# A nanobody against a DUF4325 protein, mutation by mutation

The starting design is a nanobody that sits across a mostly helical face of a bacterial DUF4325 domain-containing protein.

Target sequence: MRVDISKFGESLLSRPAGREAALALQANVLRDLKEGELIELDFGKVLVLTPSWADEFLTMLHAQYGKRIKILPSDNPSVQLTLKTIGEPVPV

Starting nanobody: QLQLVESGGGLVQAGGSLRLSCTASGSASKSGWFRQGPGKEREFVAVISVDDGFTYYVDSVKGRFTISRDNAKNTLYLQMNSLKSEDTAVYYCAARPNLFSFKWYWGKGTRVTVSS

Here is the predicted structure of the unmutated complex.
Amino acid sequence: MRVDISKFGESLLSRPAGREAALALQANVLRDLKEGELIELDFGKVLVLTPSWADEFLTMLHAQYGKRIKILPSDNPSVQLTLKTIGEPVPV
Amino acid sequence: QLQLVESGGGLVQAGGSLRLSCTASGSASKSGWFRQGPGKEREFVAVISVDDGFTYYVDSVKGRFTISRDNAKNTLYLQMNSLKSEDTAVYYCAARPNLFSFKWYWGKGTRVTVSS
Repeated sequence: MRVDISKFGESLLSRPAGREAALALQANVLRDLKEGELIELDFGKVLVLTPSWADEFLTMLHAQYGKRIKILPSDNPSVQLTLKTIGEPVPV
Repeated sequence: QLQLVESGGGLVQAGGSLRLSCTASGSASKSGWFRQGPGKEREFVAVISVDDGFTYYVDSVKGRFTISRDNAKNTLYLQMNSLKSEDTAVYYCAARPNLFSFKWYWGKGTRVTVSS
């Protein structure tokens, strides 16, 4: 399943917003996720991603889905730097 | 450097309960429990955020496990009820010291064995 992260906004900035986005995604989109199905996160249309937003969002998704979470490659420097800064949010 | 010490692990029959404790050498912005079962990778169990008390659980433990924190004692708890054999694992306490740190600090773990 591919998820367009820019549906939560093009500038993804705060921890409360990241937490809210993770909860909304789980409740509305991932509810229909099939067993073993990968979740591909597409940041391709995101303009700004901060470590605060990404840490909350990815920590919660990794908590439920683990290695089923795949982050698609992005050419955006804000996305690249943020993902490098937060690193592996949970060892798995 | 934040140091974490777990206690409360042991052998328990299925359907039983255990309470795990984790004492930290300092304050943390986020604290949680992870576990590693035999032949498995380490997995998330539960987390609590210190600033607003937000809790989040992996679905497999929801309704059975409760995370809590005593901020005055820098102590994290995991109350485990209705234990199942699949809950057998080494349980690790983990914490982040502040909102600007993205590194988890880990305890050495405490072993929980659930017999059928």

Numbering runs sequentially along each chain rather than following an antibody scheme. All structures and outcomes here are computed predictions, and none has been checked by experiment.

Around the nanobody's CDR2 loop, F54 and Y56 rest on target M60, while F102 in CDR3 covers a second patch. Salt bridges join binder K30 to target E56, binder E41 to target K67, binder D52 to target R19, and binder R96 to target D55.

Every mutation is in the nanobody. Each variant is compared with the reference, the best design so far, beginning with this one.

## Y56T/L99Q

This variant ranks lower. Binder Y56 hydrogen-bonds to target Q26 and Q64 and lies against M60 and A63, a span threonine probably cannot cover. Binder L99, in CDR3, makes a backbone hydrogen bond with target R15. The variant cannot be placed reliably, so its own contacts are unknown.

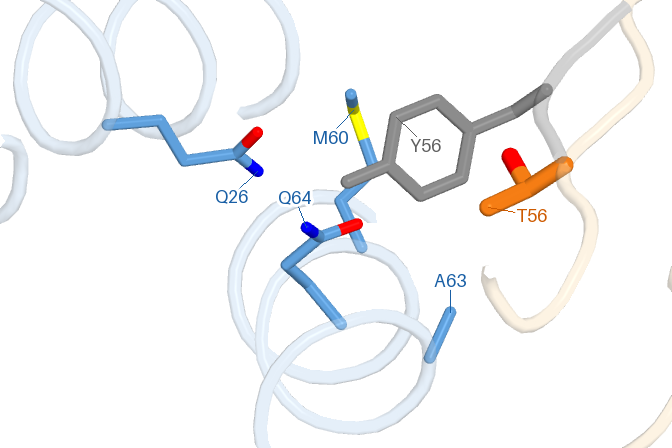
Y56T near target Q26, M60, A63 and Q64, with the old side chain gray, the new one orange and target residues blue. Only one of the repeated predictions is pictured each time, with dashes for its possible hydrogen bonds; some don't hold up in repeat predictions, and the text doesn't count them.

## L99I/F102Y

Predicted binding is stronger, and this becomes the reference. Binder I99 keeps the backbone bond with target R15, and Y102 sits against target P51, D55, T85 and I86, as phenylalanine did. A hydroxyl may suit that partly polar patch, but the unchanged contacts do not explain the gain.

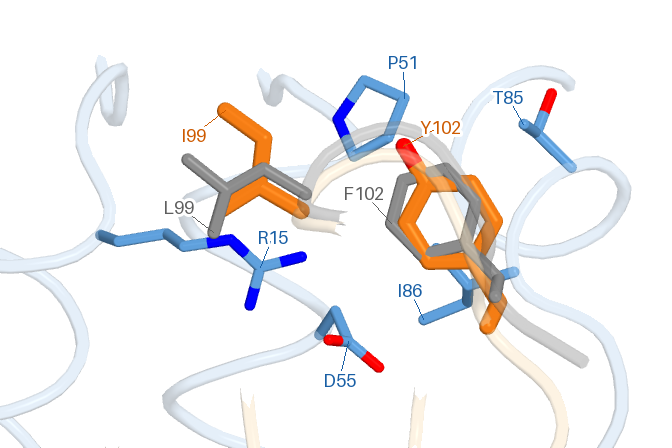
L99I and F102Y with target R15, P51, D55, T85 and I86.

## D52S/F54L

The modelled interface deteriorates sharply, leaving no dependable binding geometry. In CDR2, serine removes the charge that pairs with target R19, and leucine replaces a ring resting on target R19, L23 and M60. Either loss could loosen the loop's hold.

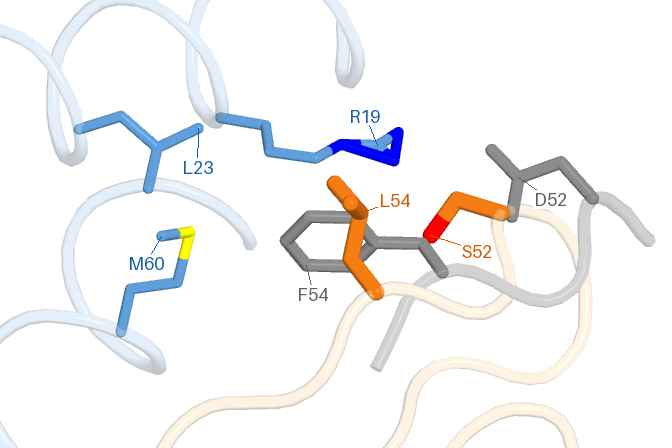
D52S and F54L beside target R19, L23 and M60.

## S29Y/I99L

This pair ranks higher, so the reference now carries Y29 and Y102, with leucine restored at 99. In CDR1, S29 had no stable contact, whereas the longer tyrosine hydrogen-bonds to target R15. Position 99 keeps its backbone bond, and binder R96 gains a hydrogen bond to target T59. The added bonds plausibly explain the improvement.

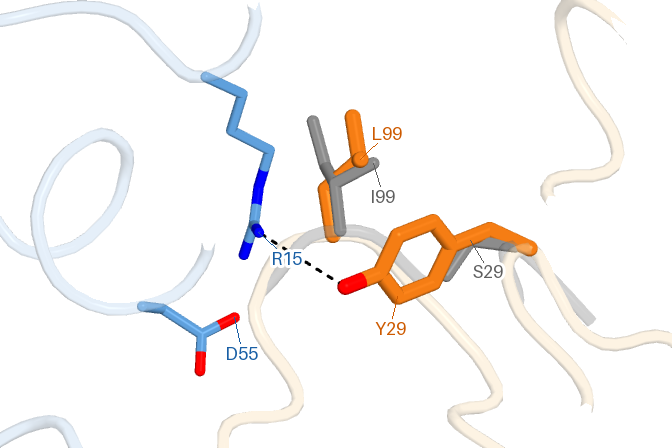
S29Y and I99L with target R15 and D55.

## L99W/S101T

Predicted affinity is lower. Binder W99 retains the backbone bond with target R15, but its bulk adds no contact. Binder S101 grazed target D55, which threonine does not steadily reach, and the bond from binder R96 to target T59 disappears. CDR3 may have shifted to fit the larger residues.

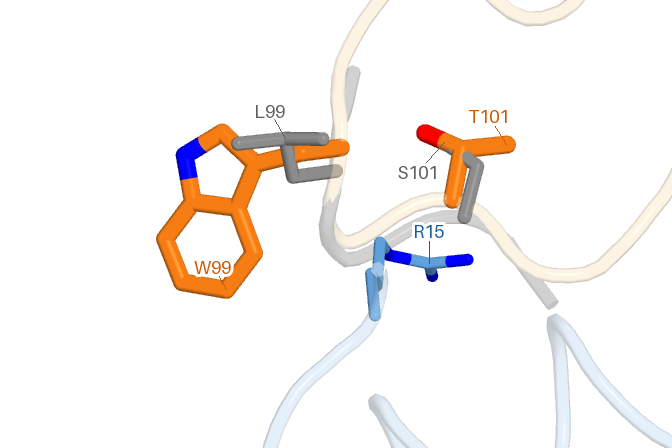
L99W and S101T with target R15.

## K30Y/Y102F

The variant ranks far worse, and its placement is uncertain. Tyrosine cannot replace the salt bridge from binder K30 to target E56, though it removes a positive charge close to target R15. Phenylalanine at 102 docked well in the starting design, making the lost bridge the likelier cause.

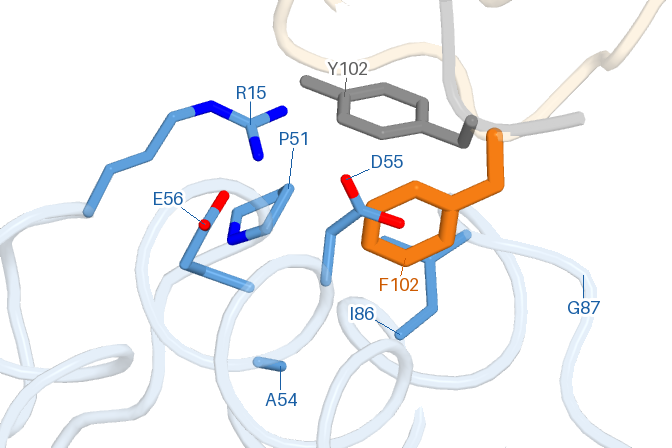
Y102F overlaid on the reference pose, near target P51, D55 and I86.

## K30Q/Y56T

Predicted binding is much weaker, and no clear docking emerges. Glutamine lacks the charge that binder K30 offers target E56, while threonine gives up the ring lying on target M60 and A63. Their separate costs are unknown.

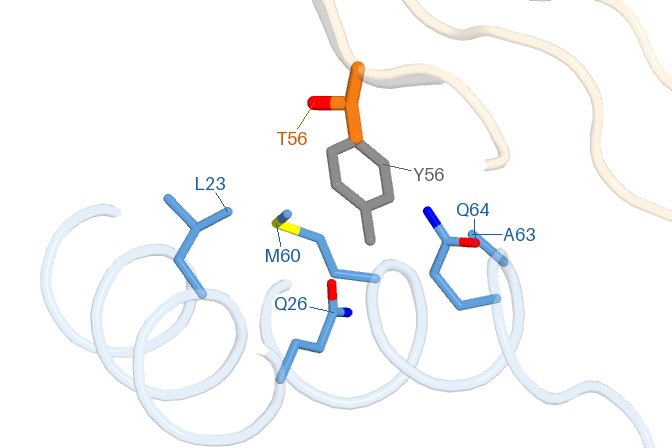
Y56T laid onto the reference pose, among target Q26, M60, A63 and Q64.

## D52Y/Y56Q

This combination ranks far lower and has no trustworthy orientation. Binder position 52 loses the charge facing target R19. Glutamine at 56 could still form hydrogen bonds, but probably cannot reproduce tyrosine's broad contact with the target helix.

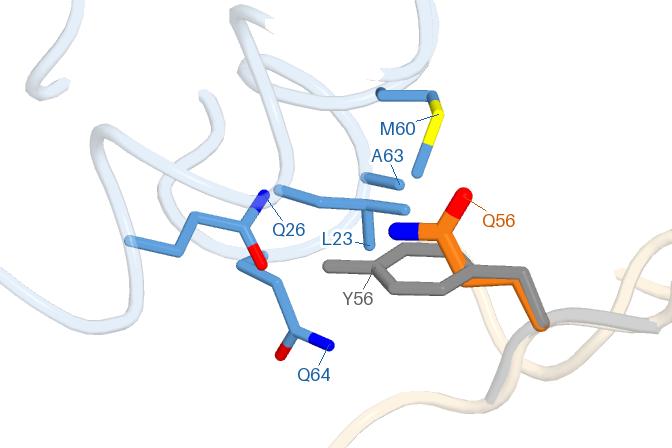
Y56Q superimposed on the reference pose, with target Q26, M60, A63 and Q64.

## F54W/R96A

Predicted affinity falls steeply, and the complex is poorly defined. Alanine removes binder R96's salt bridge to target D55 and hydrogen bond to T59. Tryptophan might also crowd the space binder F54 fills against target R19 and M60.

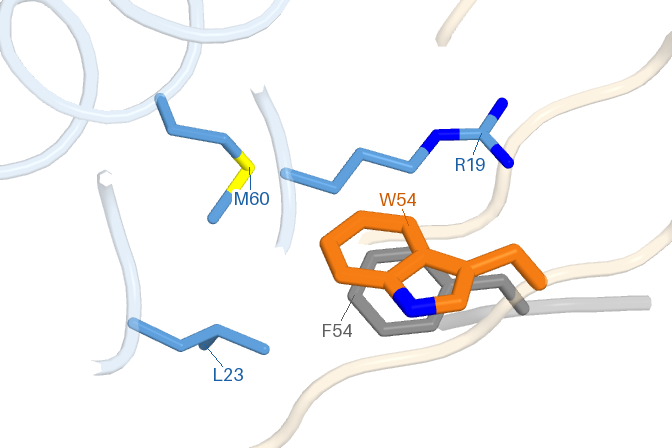
F54W beside target R19, L23 and M60.

## Y29Q/D52W

The modelled interface is much worse, with no settled arrangement. Both mutations replace partners of target arginines: binder Y29 bonds to R15, and binder D52 pairs with R19. Bulky, neutral tryptophan seems an especially poor substitute for a small acid.

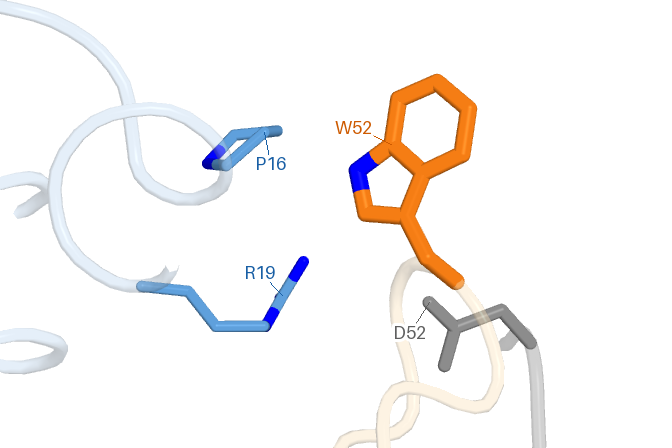
D52W next to target P16 and R19.

## Y56L/R96Y

This variant ranks far below the reference, and its contacts cannot be read reliably. Leucine at binder position 56 is hydrophobic but cannot hydrogen-bond to target Q26 or Q64. Tyrosine at 96 offers no positive charge to target D55.

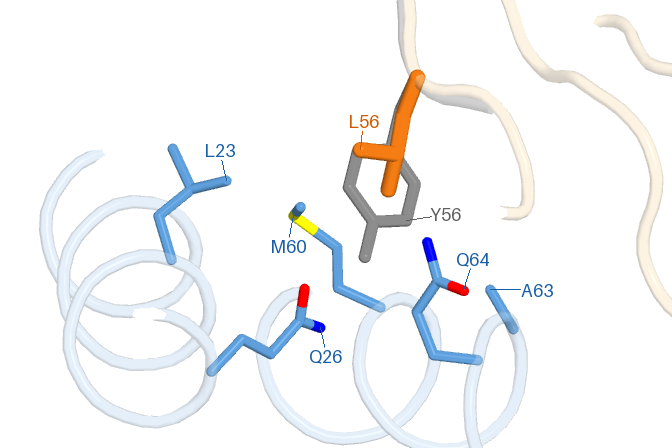
Y56L placed on the reference pose, facing target Q26, M60, A63 and Q64.

## Y56L/R96T

Predicted binding is again much weaker, without a convincing fit. The same leucine now accompanies a short, neutral threonine in CDR3. Neither a large nor a small polar residue at 96 rescues the design, though Y56L could be responsible both times.

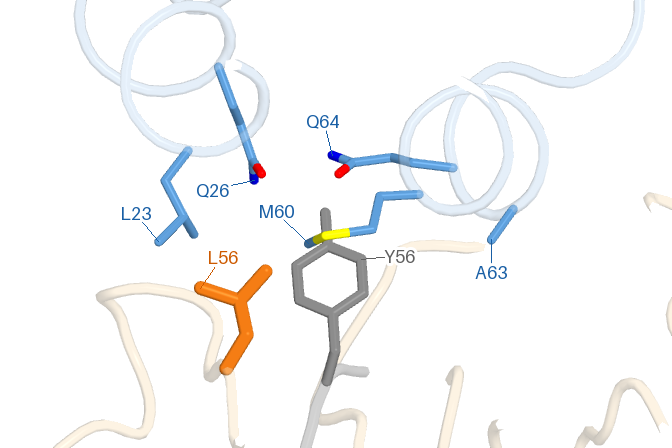
Y56L with target L23, Q26, M60, A63 and Q64.

## S49Q/W104N

The modelled interface improves, and both mutations join the reference. In CDR2, S49 only brushed target R19, while the longer glutamine hydrogen-bonds to it. In CDR3, W104 had just a marginal contact with target T59, and asparagine makes no lasting one. The new bond is a plausible explanation, although removing the tryptophan may contribute.

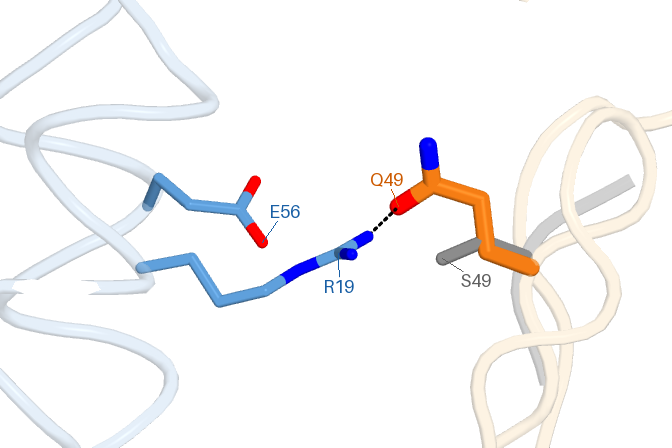
S49Q with target R19 and E56.

## R96Y/L99D

Predicted affinity is far lower, and the nanobody's position is unresolved. Aspartate at 99 might seem a match for target R15, but the pair removes the salt bridge to target D55 and makes CDR3 more negative near that acid, which may repel it.

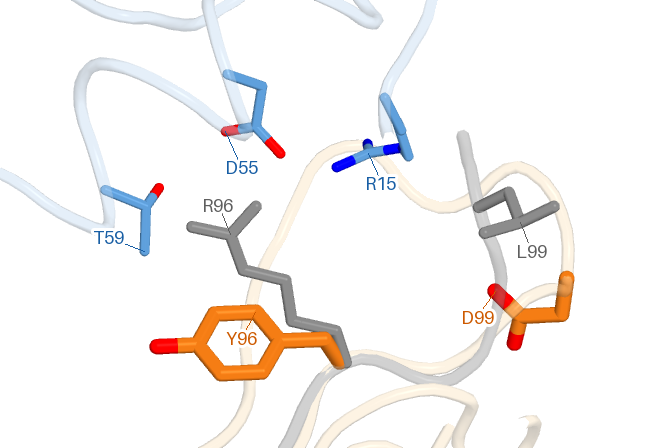
R96Y and L99D overlaid on the reference pose, with target R15, D55 and T59.

## F54M/R96H

This pair ranks much worse and yields no credible complex. Flexible methionine replaces the flat ring against target R19 and M60. Histidine, shorter than arginine and mostly neutral, is unlikely to sustain the bridge to target D55.

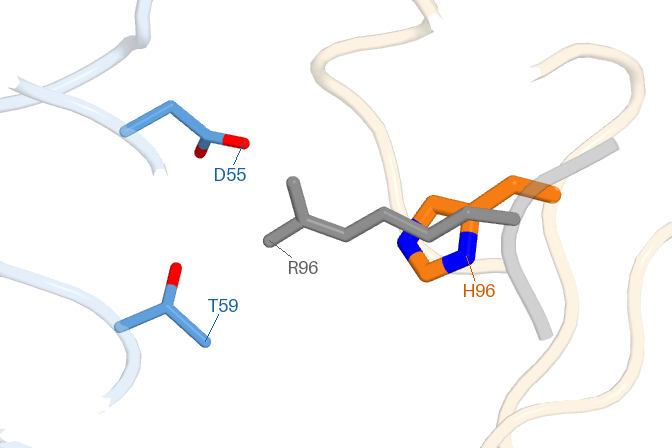
R96H laid onto the reference pose, near target D55 and T59.

## Q49R/N98G

Predicted binding weakens greatly, and the docking becomes uncertain. Arginine puts a positive charge where binder Q49 bonded to target R19, inviting repulsion. Binder N98 had no persistent target contact, but glycine could make CDR3 too flexible.

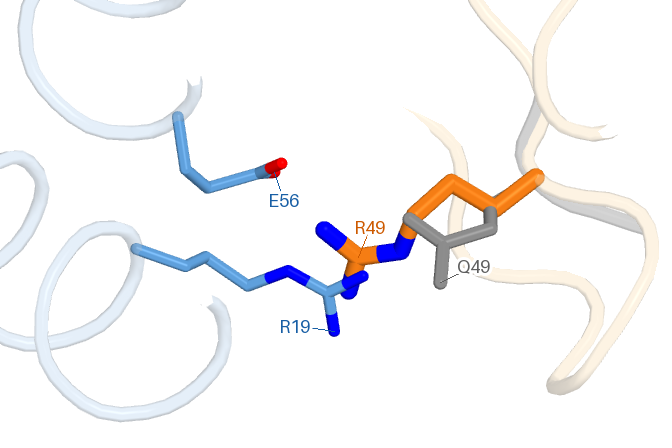
Q49R superimposed on the reference pose, beside target R19 and E56.

## D52T/R96Y

The variant ranks far lower, with no reliable placement. Neutral side chains replace the binder's salt-bridge partners for both target R19 and target D55, probably weakening the attachment of CDR2 and CDR3 together.

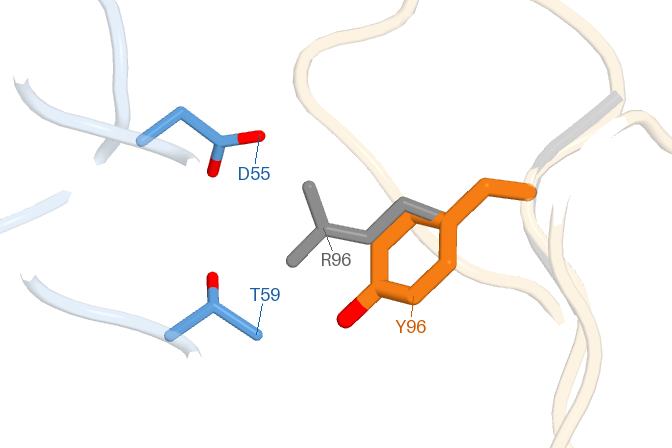
R96Y placed on the reference pose, with target D55 and T59.

## Y29S/Y102F

Predicted affinity drops sharply with these starting residues restored. Binder S29 loses the hydrogen bond to target R15, while F102 covers the same patch as tyrosine. A new contact between binder F34 and target P91 does not compensate. The lost bond is the visible difference, but either tyrosine could matter.

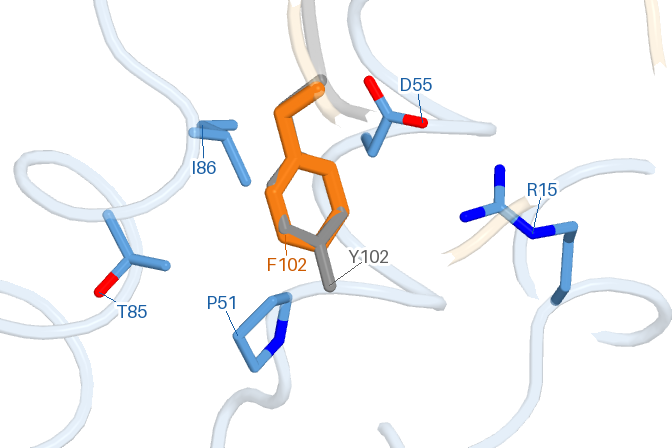
Y102F with target R15, P51, D55, T85 and I86.

## The best design

The S49Q/W104N variant is the best overall. It differs from the start by S29Y/S49Q/F102Y/W104N, ranks far higher, and has a confidently predicted interface.

Final nanobody: QLQLVESGGGLVQAGGSLRLSCTASGSAYKSGWFRQGPGKEREFVAVIQVDDGFTYYVDSVKGRFTISRDNAKNTLYLQMNSLKSEDTAVYYCAARPNLFSYKNYWGKGTRVTVSS

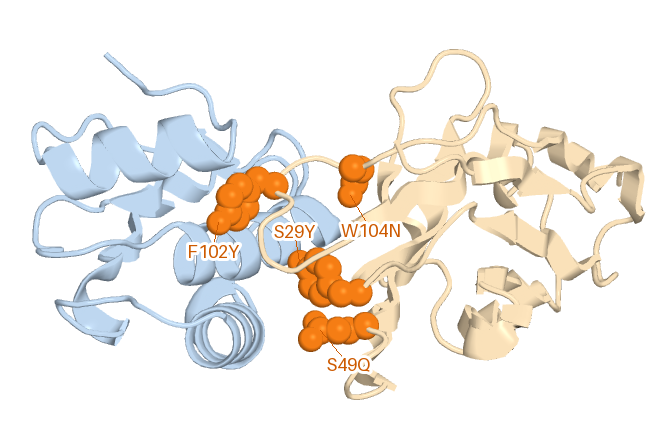
The final complex, with the target pale blue, the binder pale orange and side chains that differ from the start as orange spheres.

## What this target wants from a binder

The predictions favor aromatic rings against the target's helices: binder F54 on target R19 and M60, binder Y56 on target M60, A63 and Q64, and binder Y102 on target P51, D55, T85 and I86. Binder Y56 also supplies hydrogen bonds, supported by backbone bonds from binder Y57 and D59 to target Q64 and by binder F44 against target A63.

Around those rings, they favor complementary charges, with binder K30 and R96 facing target E56 and D55, and binder D52 and E41 facing target R19 and K67. Long, neutral hydrogen-bonding residues, binder Y29 and Q49, reach target R15 and R19. Binder position 99 bonds through its backbone and accommodates leucine or isoleucine, while 104 does not need tryptophan.

The predictions disfavor neutralizing binder positions 30, 52 or 96, replacing the rings at 54 or 56, adding bulk at 99, or putting a positive charge beside target R19. Because the mutations came in pairs, these preferences for individual positions remain inferences.